Target, a TusA family sulfurtransferase from an unclassified Psychrobacter: MSLSAHTAPTDAQPWLAKLPTEITETLTAPIETFIDGRNLACPMPLLKTKVGLRTVNMGNMLYLLATDPNSQTDIQAFCRQSNLPLYQYTTPNDTTEGFVYHFFILKSQ

Starting nanobody, numbered sequentially along the chain: EVQLVESGGGLVQTGDSLRLSCAASGSIPNIKYSAWFRQAPGKQRELVARVSSDGSIGYADFAKVRFTISRDTAKQTVYLQMSSLRPEDTAVYYCAVLTYSDDYWGQGTQVTVSS

Co-folded model of the target and the binder:
């Protein structure tokens, strides 16, 4: 289990456990904030991300879940325009059709 | 200093309709979303409806049947048509316009639905 998974908030741990070890091992910064944005329509995941990042310390990560496919475009564009590294992964949604999108955003600025 | 100004709120009875309008005081470039939110006393602000820059529309479950969002992109005006209003719809309704970098919010307009 990576350093990021060991330091992540308790409610993030079950979701990190769903990811392949090779993915979680590439996450070298602590996960400070976890946002469960599943079943929230855009733009709610984007808005929560902007608010959540205000309290993330420099060098740490925000971890966001979303199920609205349009969140991928929103989060990617936001991170690109803000020059924030973004790592993402997609898992099947266990309870419904569709996917869970996992976003890890490094507060590097 | 662009400001959003909501109008059209008021006191109505169960079953009535209202149309909310939101106008920007100036131009906002690169709009991604135009949306309506609401907040009832003691509750968190919640999304009612939104329209994306590509024209796609989404509604909260409570709004899907009874509310319609629309947008006049030339005038940068967004509307919320509310029908079959219920006391549970009583809230302050806020207009929001979002770009990727900036969020613009109105001051809110009160909607009160009596039984």
């Amino acid at each position: 289990m990576s350093l990021s998974a060991h330091t992540a908030p308790t409610d993030a741990q079950p979701w990190l456990a769903k990811l392949p070890t090779e993915i979680t091992e590439t996450l070298t910064a602590p996960i400070e904030t976890f946002i469960d944005g599943r079943n929230l329509a855009c733009p709610m995941p984007l808005l929560k991300t902007k608010v959540g990042l205000r309290t993330v310390n420099m060098g740490n990560m925000l971890y966001l879940l979303a199920t609205d496919p349009n969140s991928q475009t929103d989060i990617q564009a936001f991170c690109r325009q803000s020059n924030l590294p973004l790592y993402q992964y997609t898992t099947p949604n266990d309870t419904t059709e569709g996917f869970v999108y996992h976003f890890f955003i490094l507060k590097s600025q | 200093e662009v400001q959003l100004v909501e109008s059209g709120g008021g006191l109505v009875q169960t079953g009535d309709s209202l149309r909310l309008s939101c106008a920007a005081s100036g131009s906002i470039p690169n709009i991604k979303y135009s949306a309506w939110f609401r907040q009832a006393p003691g509750k968190q602000r919640e999304l009612v409806a939104r329209v994306s820059s590509d024209g796609s529309i989404g509604y909260a479950d409570f709004a899907k049947v009874r509310f319609t969002i629309s947008r006049d992109t030339a005038k940068q005006t967004v509307y919320l048509q509310m029908s079959s209003l219920r006391p549970e719809d009583t809230a302050v309704y806020y207009c929001a316009v979002l770009t990727y970098s900036d969020d613009y919010w109105g001051q809110g307009t009160q909607v009160t639905v009596s039984s």

All structures here were modeled, and every binding effect is a prediction drawn from them, not a measurement.

## K32R/Y33W/S101G

In the binder's CDR1, K32 grazed target D74, while Y33 lay against target C42, P43 and D74 and hydrogen-bonded to D74. In CDR3, S101 brushed target K50. Relative to the starting design, K32R/Y33W/S101G made the nanobody a better predicted binder, and this mutant became the running best.

R32 formed a salt bridge with D74, W33 kept the tyrosine's contacts and reached target N70, and the G101 backbone hydrogen-bonded to K50. Binder Y100 lost its own bond to K50 and its packing on target Q81. Better charge pairing and a broader ring probably helped, though no mutation was tested alone.

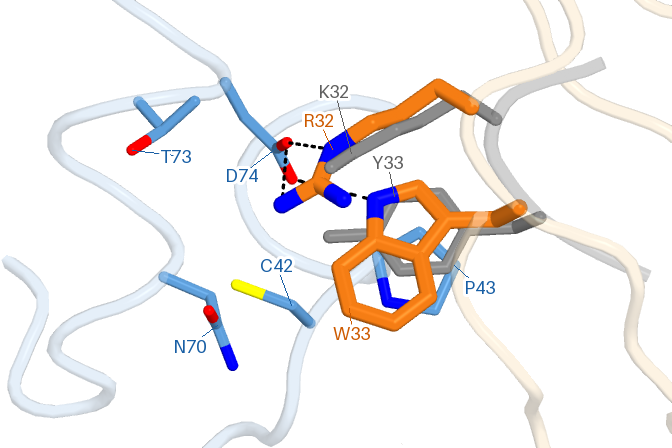
Y33W and K32R near target C42, P43, N70 and D74, with old side chains gray, new ones orange and target residues blue. Throughout, dashed lines are the polar contacts of just the one model drawn; the discussion ignores those that don't recur across predictions.

## R50L

Binder R50, in CDR2, hydrogen-bonded to the target's C42 backbone, rested on P43 and formed a salt bridge with D68. The predicted affinity with R50L trailed that of the running best.

Leucine kept only the P43 contact. Binder W33 and Y100 shifted onto target L46, and W33 lost its C42 contact and D74 hydrogen bond. A nonpolar side chain seemed ill suited to facing a polar backbone group.

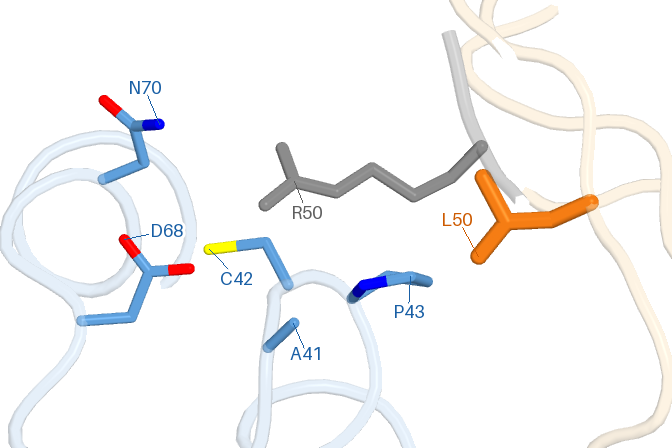
R50L beside target C42, P43 and D68.

## S56A/G101S

Binder S56, in CDR2, had no lasting target contact, and G101 bonded to target K50 through its backbone. The prediction for S56A/G101S was that binding went down.

A56 also stayed clear of the target. S101 lost the K50 bond and instead packed and hydrogen-bonded against target Q81. That exchange was the likelier cause, although the mutations were not separated.

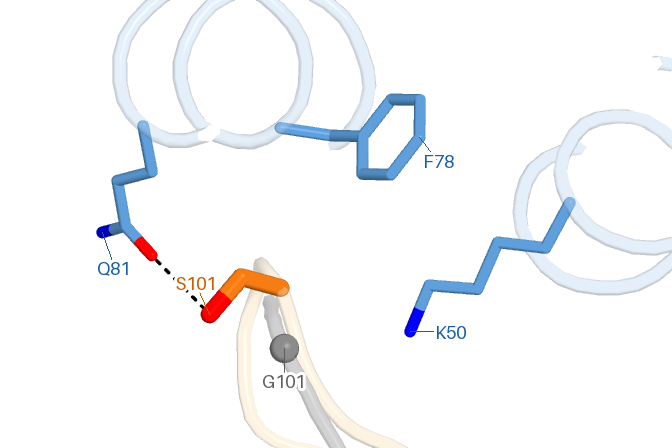
G101S near target K50, F78 and Q81.

## T99A

Binder T99, in CDR3, made a backbone hydrogen bond to target K50. With T99A in the binder, predicted binding worsened sharply.

No reliable complex emerged. Alanine has the same backbone groups, so the contacts did not explain this; threonine's side chain may have held the loop in shape.

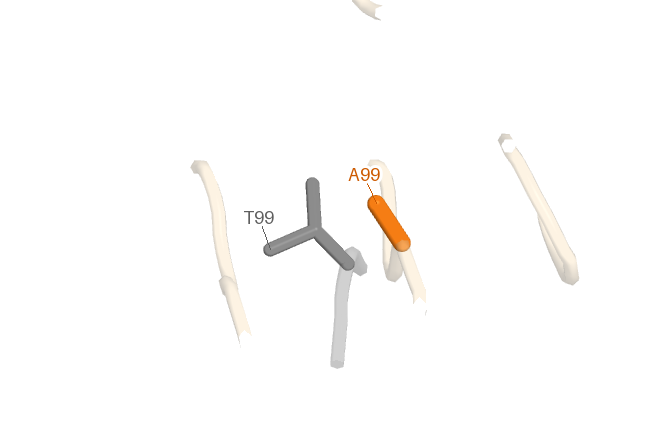
T99A, with no target residue near enough to draw.

## R32H

Binder R32 formed the salt bridge with target D74. Relative to the running best, R32H made the nanobody a far poorer predicted binder.

The mutant could not be placed confidently on the target. Histidine is shorter and mostly uncharged at neutral pH, so it probably could not replace the ion pair.

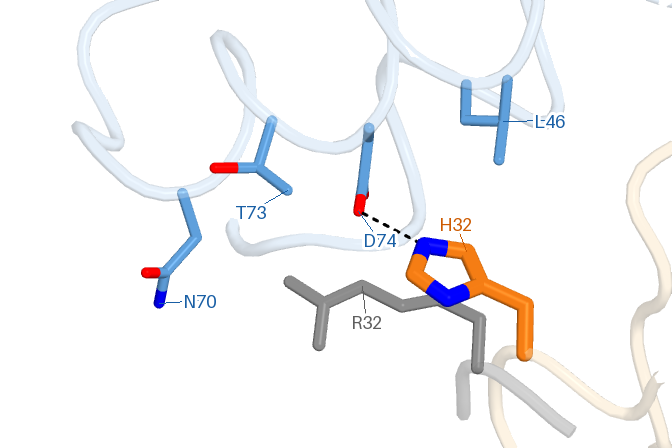
R32H near target N70, T73 and D74.

## T99D

This mutation put an acid in place of binder T99, whose backbone bonded to target K50. The computed affinity with T99D fell far short of the running best's.

D99 only skimmed target L46, K50 and Q81, and the backbone bond was gone. New contacts from neighboring binder residues to target N70, T73 and Q81 did not compensate. As with alanine, losing the β-branched threonine may have unsettled CDR3.

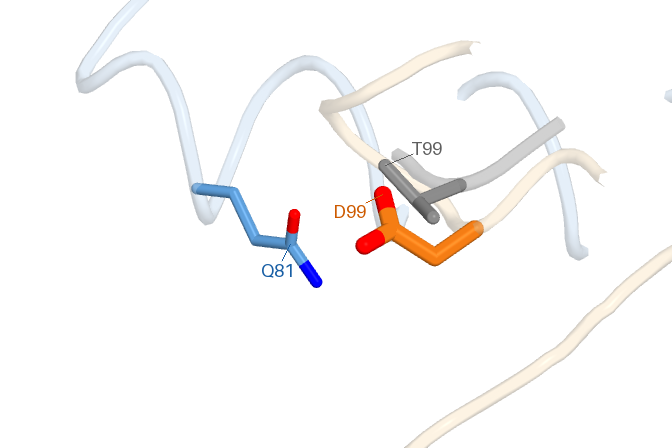
T99D beside target Q81.

## R32E/G101N

Binder R32 paired with target D74, and the G101 backbone with target K50. For R32E/G101N, the call was that predicted binding dropped steeply.

Modeling gave no trustworthy pose. Glutamate would set a negative charge against D74, a plausible cause, but the share due to G101N was unknown.

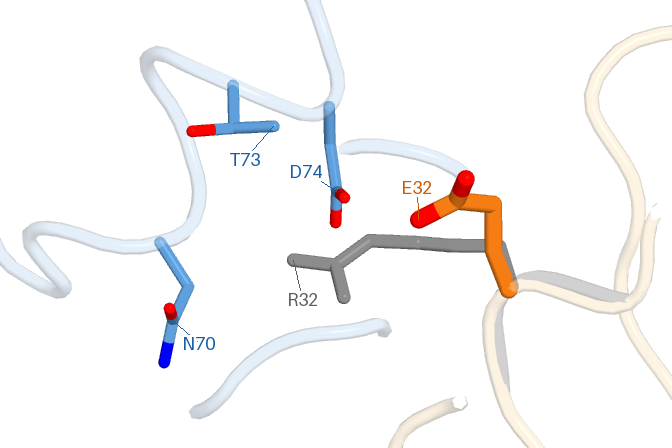
R32E with target N70, T73 and D74.

## Y100I

Binder Y100, in CDR3, lay against D74, A77 and F78 on a target helix. Predicted binding held steady with Y100I, which was not carried forward.

I100 packed on target A77, F78 and Q81, and its backbone bonded to K50, while binder G101 lost that bond. Hydrophobic bulk apparently served here without an aromatic ring.

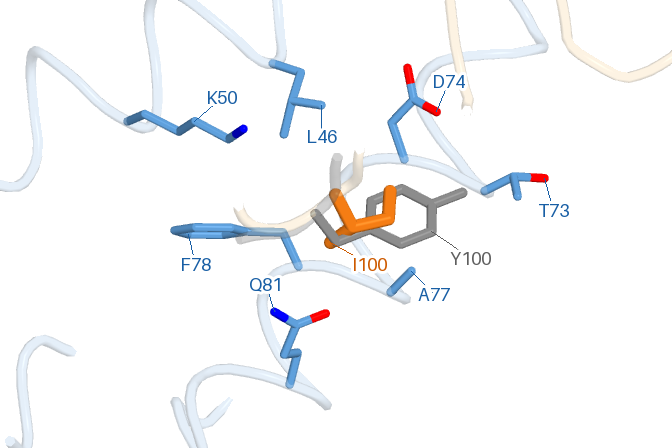
Y100I among target K50, D74, A77, F78 and Q81.

## L98A

Binder L98, in CDR3, sat against target P43 and L47. L98A made the nanobody a poorer predicted binder than the running best.

A98 touched the same residues, and binder A35 and F37 closed in on P43. A methyl group likely filled this hydrophobic patch too thinly.

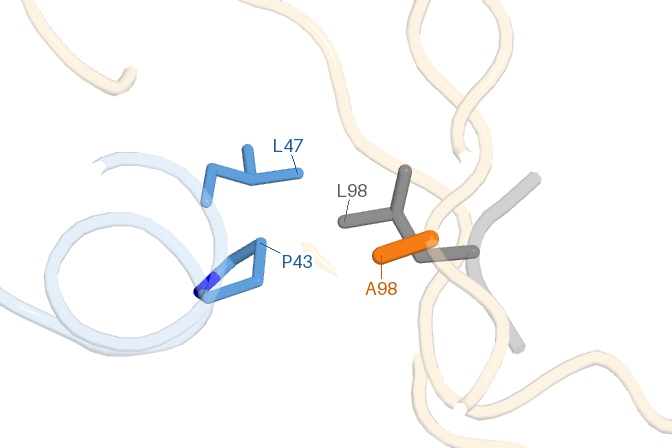
L98A against target P43 and L47.

## R50I

Isoleucine replaced binder R50, which engaged the target's C42 backbone, P43 and D68. The affinity predicted for R50I was below that of the running best.

Like leucine, I50 touched only P43, and binder W33 again lost its C42 contact and D74 hydrogen bond. This strengthened the inference that position 50 needed a polar group.

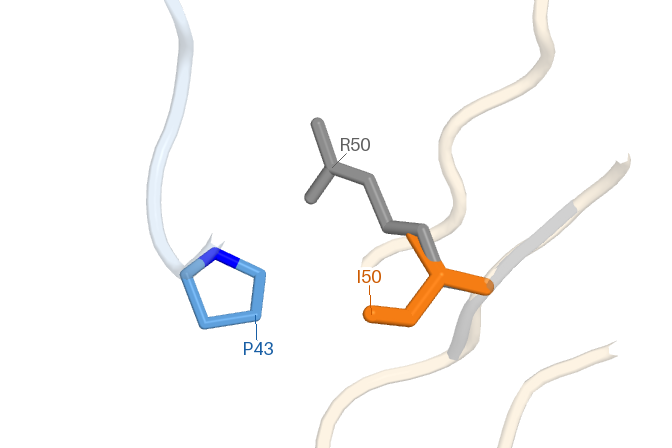
R50I beside target P43, with the earlier binder laid onto the new pose.

## W33V/Y100F

Binder W33 covered target C42, P43, N70 and D74 and hydrogen-bonded to D74; Y100 lay on target D74, A77 and F78. The call for W33V/Y100F was that modeled binding went far down.

No dependable complex was found. Since position 100 had tolerated isoleucine, suspicion fell on the loss of tryptophan.

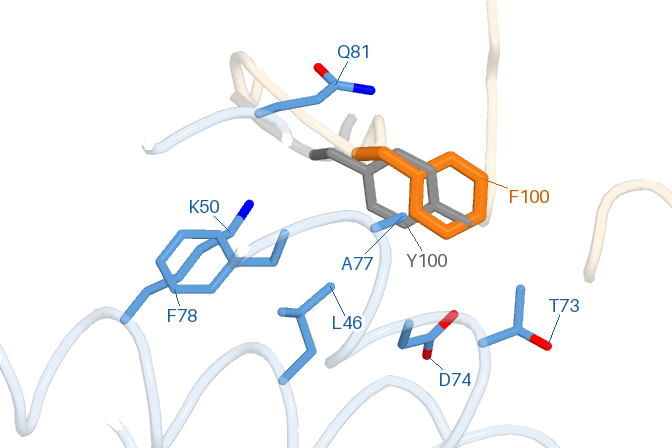
Y100F near target D74, A77 and F78.

## W33V

Here binder W33, which spanned target C42, P43, N70 and D74, was mutated alone. With W33V, computed binding worsened greatly.

Again the pose was uncertain, so this mutation was enough for such a loss without Y100F. Valine offers neither the broad ring nor the hydrogen-bond donor that tryptophan and tyrosine share, probably the reason.

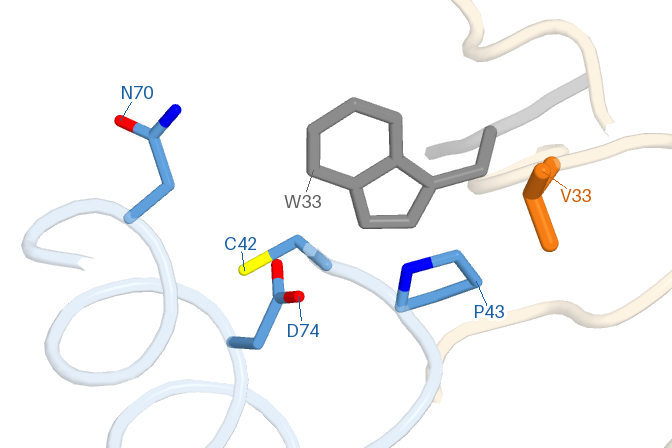
W33V facing target C42, P43, N70 and D74.

## R32Y/W33Y/G101S

Binder R32 and W33 both engaged target D74, W33 also covered C42, P43 and N70, and G101 bonded to target K50. Relative to the running best, R32Y/W33Y/G101S made a much poorer predicted binder.

It had no convincing placement. The starting design had docked with Y33 and S101 and differed only in having K32, which pointed to the missing positive charge.

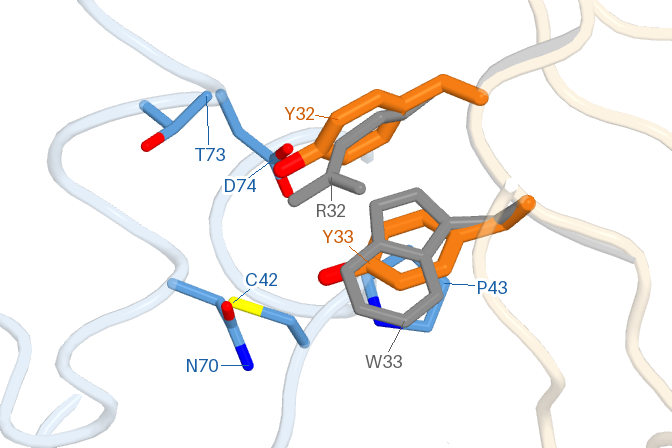
W33Y and R32Y with target C42, P43, N70 and D74.

## L98I

Binder L98, resting on target P43 and L47, was exchanged for its isomer. The predicted affinity with L98I exceeded that of the running best, and the mutation was carried forward.

I98 touched the same residues, so the contacts alone did not explain the gain. β-branching may have fitted the patch better or stiffened the base of CDR3.

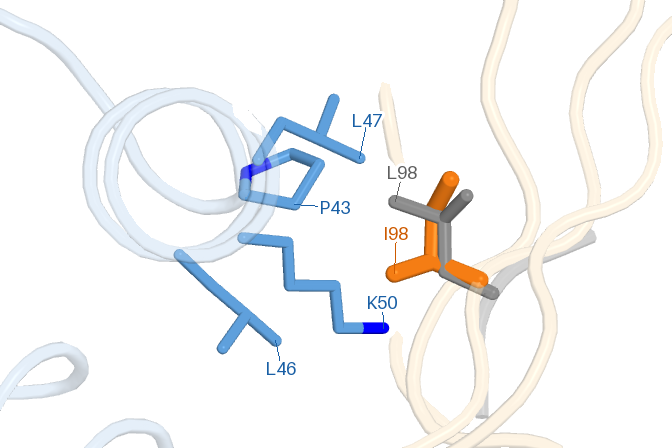
L98I near target P43, L46, L47 and K50.

## R32H/G101N

Binder R32 held target D74 by a salt bridge, and G101 held target K50 by a backbone bond. The prediction for R32H/G101N was that binding went sharply down.

No credible pose resulted. R32H alone had done the same, so G101N offered no visible rescue and its own effect stayed unclear.

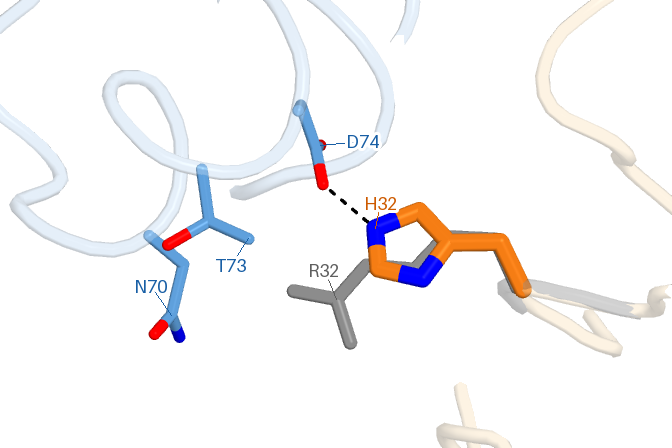
R32H beside target N70, T73 and D74.

## R50S/I98V

Binder R50 packed on target C42, bonded to its backbone and paired with D68, while I98 lay on target P43 and L47. Predicted binding improved with R50S/I98V, which became the running best.

S50 kept the C42 backbone bond without the salt bridge, and V98 kept the isoleucine's contacts. Binder L47 gained packing on target M44, and binder Y100 on target L46. Smaller side chains may have let the surfaces settle closer, though neither mutation was isolated. Set beside R50L and R50I, this suggested that the C42 bond mattered more than the charge.

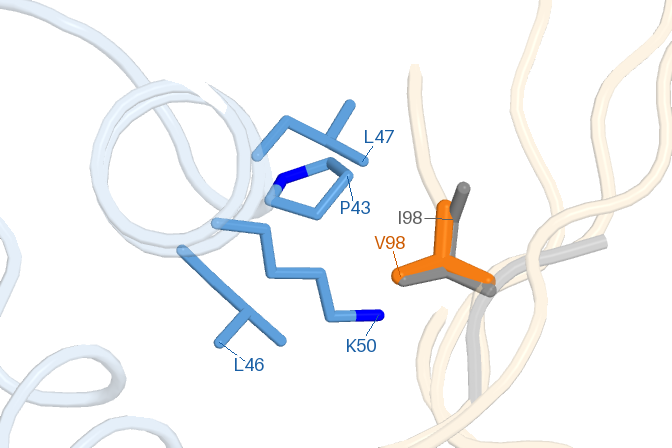
I98V near target P43, L46, L47 and K50.

## S56R

Binder S56 lightly touched target N70. S56R made the nanobody a poorer predicted binder than the running best.

R56 gained a hydrogen bond to N70, so the contacts did not account for the loss. Ordering a long, flexible side chain at the interface edge may have cost more than the bond returned.

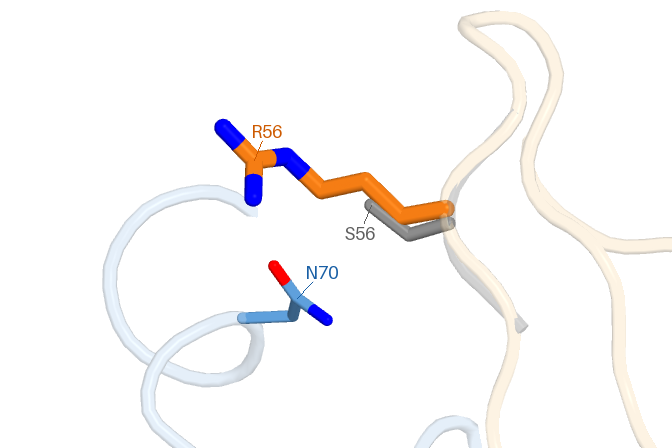
R56, from the S56R mutation, beside target N70.

## What the predictions favor

The best design overall carried K32R/Y33W/R50S/L98V/S101G. It had a confidently modeled interface and was predicted to bind far better than the start.

Its sequence: EVQLVESGGGLVQTGDSLRLSCAASGSIPNIRWSAWFRQAPGKQRELVASVSSDGSIGYADFAKVRFTISRDTAKQTVYLQMSSLRPEDTAVYYCAVVTYGDDYWGQGTQVTVSS

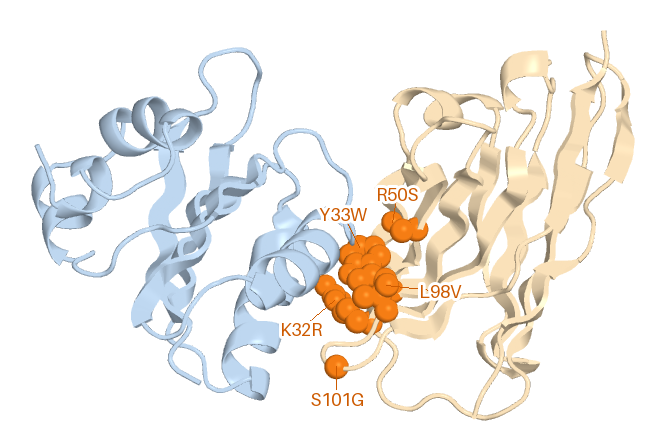
The final complex, with the target pale blue, the binder pale orange and side chains that differ from the start as orange spheres.

Around target D74, the predictions favored a positive charge at binder position 32, as in arginine, and a large aromatic hydrogen-bond donor at 33, with tryptophan also covering target C42, P43 and N70. Position 50 favored a side chain able to bond to the C42 backbone, and serine sufficed.

The target's hydrophobic P43 and L47 suited isoleucine or valine at binder position 98, while framework F37 and L47 of the binder, never mutated, covered target M44. Target A77 and F78 accepted tyrosine or isoleucine at 100. Target K50 was held by the backbones of binder T99 and G101 and by a salt bridge from the unchanged D103.

The predictions argued against neutral or acidic residues at binder position 32, valine at 33, leucine or isoleucine at 50, arginine at 56, alanine at 98, and alanine or aspartate in place of T99.